Client: The target is a UrcA family protein from Sphingobium, with this sequence: MHKTLMITGAALLLLPVSTMASSANWAGQLDDSEMVVTGQSGQATRSMRVSLADLDLRQDRGVTRAGHRIRYAAKTVCGADNTRDLYLLADYRRCYDGAYSGAQRDLSALVSAARAG

The starting design is a 63-residue minibinder: SEEEEAFRDFAIEFVRNIMAREDEEEDEDEDGGALSEEEEFLLDLFDSGEFDRMFEWWKRNNQ

Co-folded model of the target and the binder:
Amino acid sequence: MHKTLMITGAALLLLPVSTMASSANWAGQLDDSEMVVTGQSGQATRSMRVSLADLDLRQDRGVTRAGHRIRYAAKTVCGADNTRDLYLLADYRRCYDGAYSGAQRDLSALVSAARAG
Amino acid sequence: SEEEEAFRDFAIEFVRNIMAREDEEEDEDEDGGALSEEEEFLLDLFDSGEFDRMFEWWKRNNQ
């Protein structure tokens, strides 16, 4: 007669709960969220951390304030625009547009996450 | 030259006005701020560092 022997193997499989290694919990942490704004000017690459921990990204005002912070950071990492050298100004603008665009994409993702949950 | 400095003033002001408009659009949450075809042309020259071509355009159009 067929006997039940599947007992032995099944118990050990429960430990693969390591699949919850998808602990993306760190990605959902908005209270202490920080963004990194990175700019490349010439050959130099600079980064600045921007705190969003005091902002509520579920609210339009919070998103607007976050936008102001990443814009300031983008200008900061790209240096001063106080120049009359057109090549330096073009490099500043290229750096600023890249830094701000990257930060806006990151912010959009954080806003979407905050509003989904 | 005097003409070259005038062009430099124009180019600097043009770029700074574009960047200021981009900042304003973000604050207003607008989808406006589409650049005219002429502005897109000039900005592309500026971003590419083709200032000689930008200067020649400016001379033809600065009357």

What site does it cover?

Consultant: A largely helical, positively charged surface running from target T64 to Y100. Basic R71, K75, R84, R93 and R94 accompany a hydrophobic patch of L86, Y87, L89 and A90. All structures and binding effects here are predicted, not measured, and may be mistaken.

Client: What does R16F+E22S do in the binder's first helix?

Consultant: The calculation disfavors it. R16's hydrogen bond to the target's D81 backbone gives way to a ring resting against D81 and L89, while S22 loses the salt bridge to target R93 and only grazes R71. Either polar loss could be responsible.

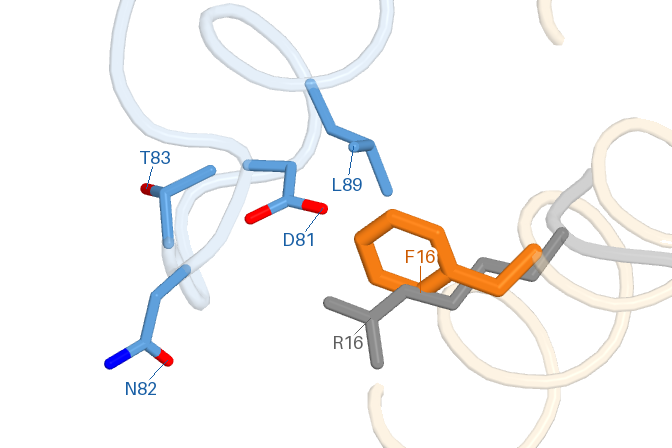
R16F is shown near target D81, N82, T83 and L89, with the old side chain gray, the new one orange and target residues blue. Dashes in these pictures mark polar contacts in a single prediction; some don't hold up in repeat predictions, and the text doesn't count them.

Client: And L43N+D47E, in the second helix?

Consultant: That variant is strongly disfavored. Originally L43 lies against target R93, while D47 forms a salt bridge with R93 and a backbone hydrogen bond with R94. The variant cannot be placed reliably, so its contacts are unknown and neither substitution can be singled out.

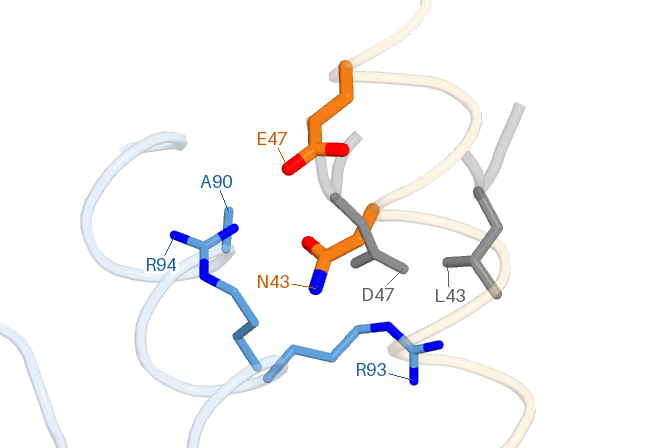
L43N+D47E is overlaid on the earlier design's pose, beside target A90, R93 and R94.

Client: What about E3I, near the binder's amino terminus?

Consultant: The calculation is essentially indifferent. Neither side chain keeps in contact with the target, which probably explains why swapping charge for hydrophobicity matters little.

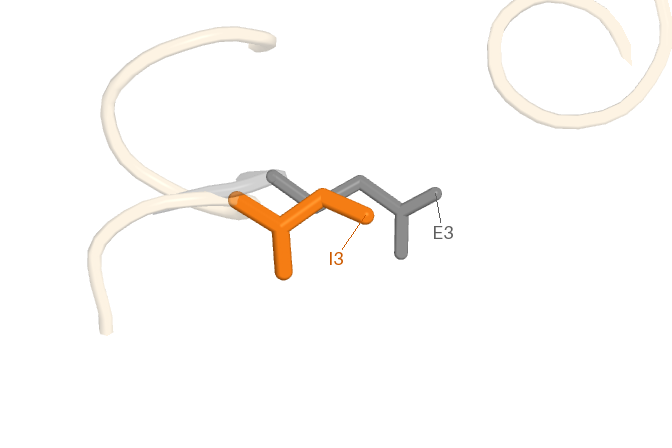
E3I is shown with no target residue close enough to draw.

Client: How does R8S+L43Q fare?

Consultant: It is disfavored. S8 still touches target L86 but loses arginine's packing and backbone hydrogen bond with R84. Q43 keeps leucine's contact with target R93. That suggests position 8 as the cause, though the pair cannot prove it.

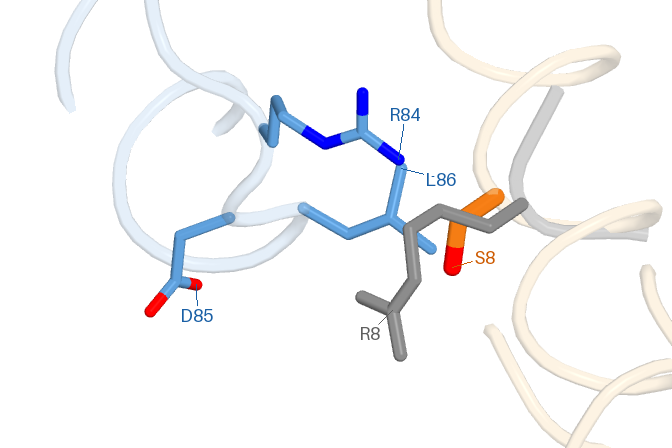
R8S is shown beside target R84, D85 and L86.

Client: Does D44S change anything?

Consultant: It comes out about level. Although position 44 neighbors interface residues in the second helix, neither aspartate nor serine engages the target steadily.

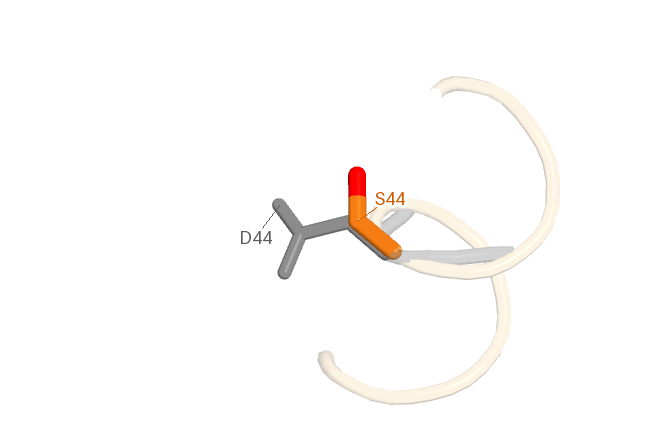
D44S is shown without any nearby target residue.

Client: What happens with D23S+D27Q, late in the first helix?

Consultant: The calculation has no real preference. S23 stays against target R71 but gives up salt bridges to R71 and K75 and a hydrogen bond to Y96. Q27 touches target H68 where aspartate hydrogen-bonded to it. These polar links seem dispensable, perhaps because water competes for them.

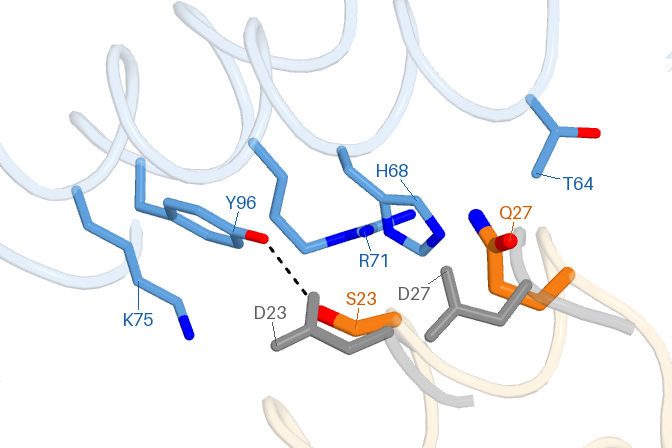
D23S+D27Q is shown with target T64, H68, R71, K75 and Y96.

Client: And F46M, in the second helix?

Consultant: This substitution is disfavored by the calculation. Phenylalanine sits against target L89, A90 and R93, whereas methionine only brushes L89, A90 and R94. The flexible chain may fit this patch less well, though contacts along the first helix shift too.

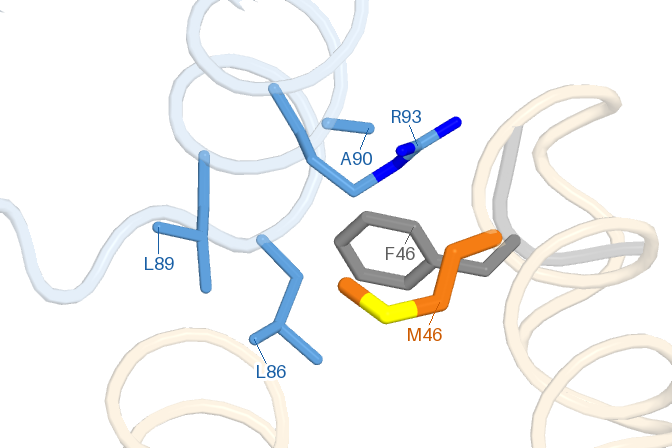
F46M is shown against target L86, L89, A90 and R93.

Client: How about D9N+M19Q, both in the first helix?

Consultant: The result is roughly neutral. N9 replaces the salt bridge to target R84 with a hydrogen bond. M19 lies against target Y92, R93 and Y96, while Q19 merely skims D81, Y92 and R93. New packing by binder V15 and F46 may compensate.

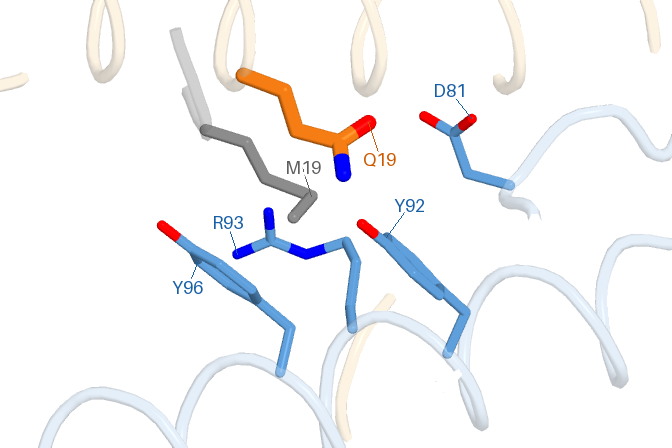
M19Q is shown among target D81, Y92, R93 and Y96.

Client: What does L43W do?

Consultant: The calculation disfavors it. Tryptophan meets target R93 as leucine does, but binder R8 loses its hold on target R84 and L86. The larger ring plausibly shifts how the binder sits, at a cost elsewhere.

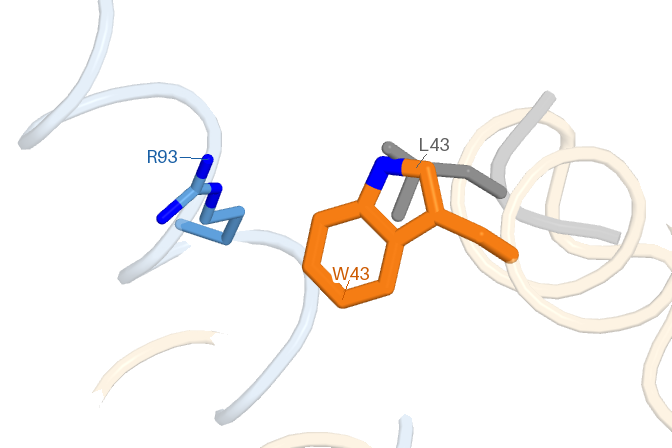
L43W is shown next to target R93.

Client: And F7Y, in the first helix?

Consultant: It is neither favored nor disfavored. Tyrosine rests against target L86, which phenylalanine hardly reaches, but the closer contact brings no evident predicted benefit.

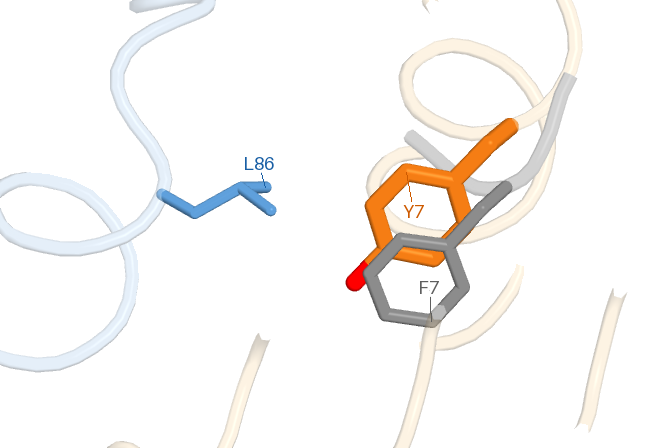
F7Y is shown beside target L86.

Client: What about E5W, in the same helix?

Consultant: That makes little difference. The salt bridge to target R84 disappears, and tryptophan finds no lasting partner. Binder D9 still pairs with R84, which may cushion the loss.

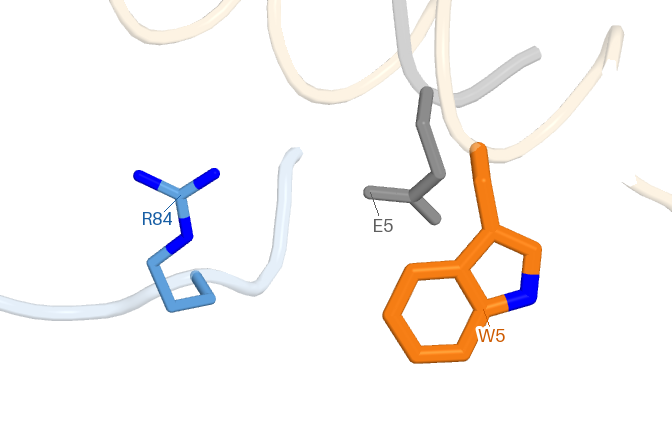
E5W is shown with target R84.

Client: How does E25A+G32A compare?

Consultant: It is favored by the calculation and replaces the starting design as the running best. Neither position 25, in the first helix, nor 32, in the following loop, holds a target contact before or after. Elsewhere, binder V15 gains contact with target R93, F46 with target L86, and E26 hydrogen-bonds to target Y100. Alanine might steady the helix or stiffen the loop, but similar gains appear in neutral variants, so contacts alone do not explain the result.

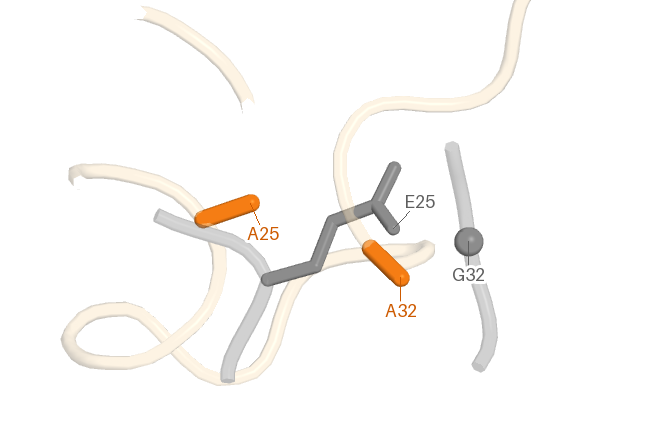
E25A+G32A is shown with no target residue within drawing range.

Client: With those alanines carried forward, what does F46V+D47L do?

Consultant: It roughly ties with the running best and is not kept. F46 covers target L86, L89, A90 and R93, whereas valine reaches only A90. L47 loses the R93 salt bridge but keeps the backbone hydrogen bond to R94 and lies along both arginines. Their chains offer nonpolar surface, so leucine may offset the missing ring.

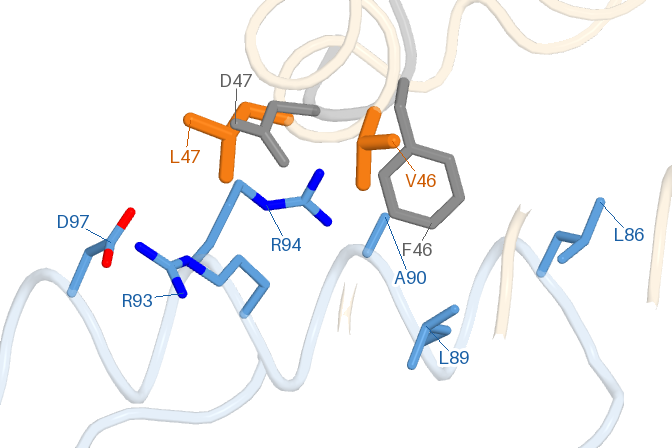
F46V+D47L is shown with target L86, L89, A90, R93, R94 and D97.

Client: And R8F?

Consultant: It is disfavored. Phenylalanine keeps contact with target L86 but cannot hydrogen-bond to the R84 backbone, and binder D47 loses its bond to R94. As the serine variant also suggests, arginine's hydrogen bond seems worth having a like charge nearby.

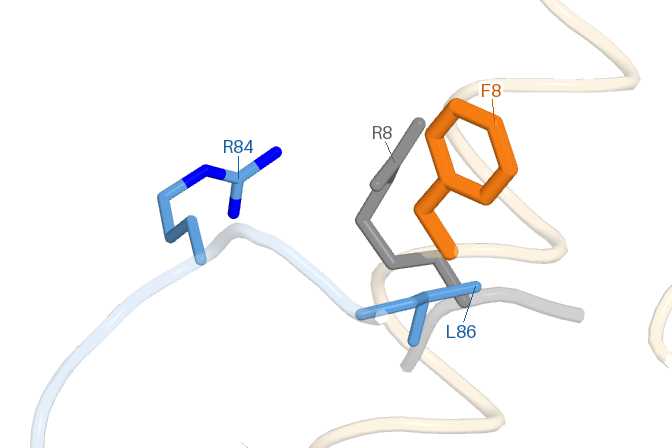
R8F is shown near target R84 and L86.

Client: What comes of F7H+F51Y?

Consultant: The calculation strongly disfavors it. H7 loses the faint contact with target L86, and binder A11 loses its L86 contact too. In the third helix, Y51 still meets target L86 and Y87, as phenylalanine does. Added polarity may disturb this hydrophobic cluster or the binder's core, but neither substitution is isolated.

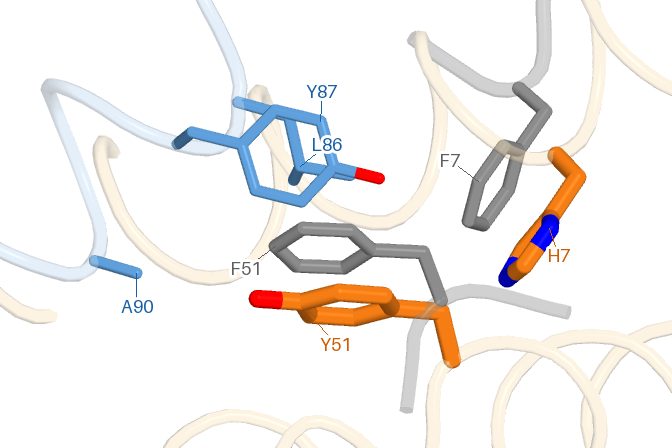
F7H+F51Y is shown around target L86, Y87 and A90.

Client: What about E26A, late in the first helix?

Consultant: This is favored by the calculation and becomes the running best. Glutamate forms a salt bridge with target R71 and both touches and hydrogen-bonds to Y100, while alanine simply nestles against R71. The lost contacts do not explain the gain. Alanine's helix preference, or less crowding of negative charge in this acidic stretch, might.

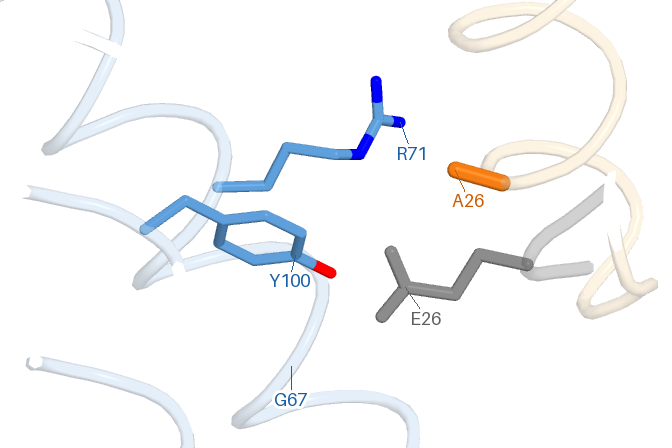
E26A is shown beside target G67, R71 and Y100.

Client: Which design is best overall?

Consultant: The one carrying E25A+E26A+G32A, which is favored over the start and has a confidently predicted interface: SEEEEAFRDFAIEFVRNIMAREDEAADEDEDAGALSEEEEFLLDLFDSGEFDRMFEWWKRNNQ

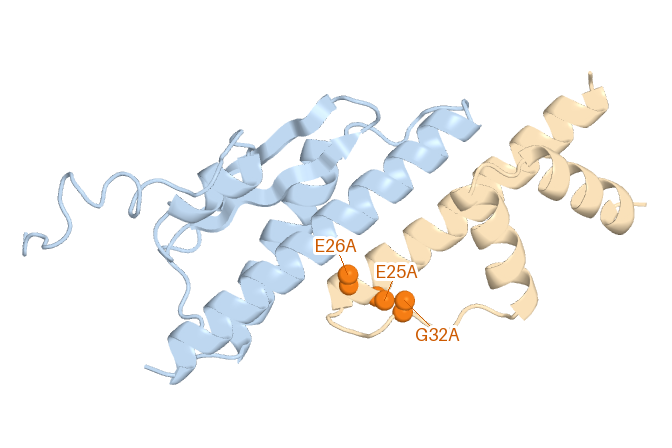
The final complex is shown with the target pale blue, the binder pale orange and the side chains of E25A+E26A+G32A as orange spheres.

Client: So what does this target want from a binder?

Consultant: The predictions favor nonpolar cover over target L86, Y87, L89 and A90, supplied by binder A11, I12, V15, F46 and F51, with L43 against target R93. They also favor keeping binder R8, and less certainly R16, to hydrogen-bond with the backbone of the target's D81 to R84 loop. Alanine is favored at binder position 26, and at 25 and 32 as a pair.

Binder E5, D9, D23, D27 and D47 complement the basic site, yet each is replaced in some variant at little predicted cost, so a salt bridge is no guarantee of importance. The predictions advise against R8F, L43W and F46M, against the pairs R16F+E22S and R8S+L43Q, and most strongly against L43N+D47E and F7H+F51Y, which both put more polar side chains at hydrophobic positions.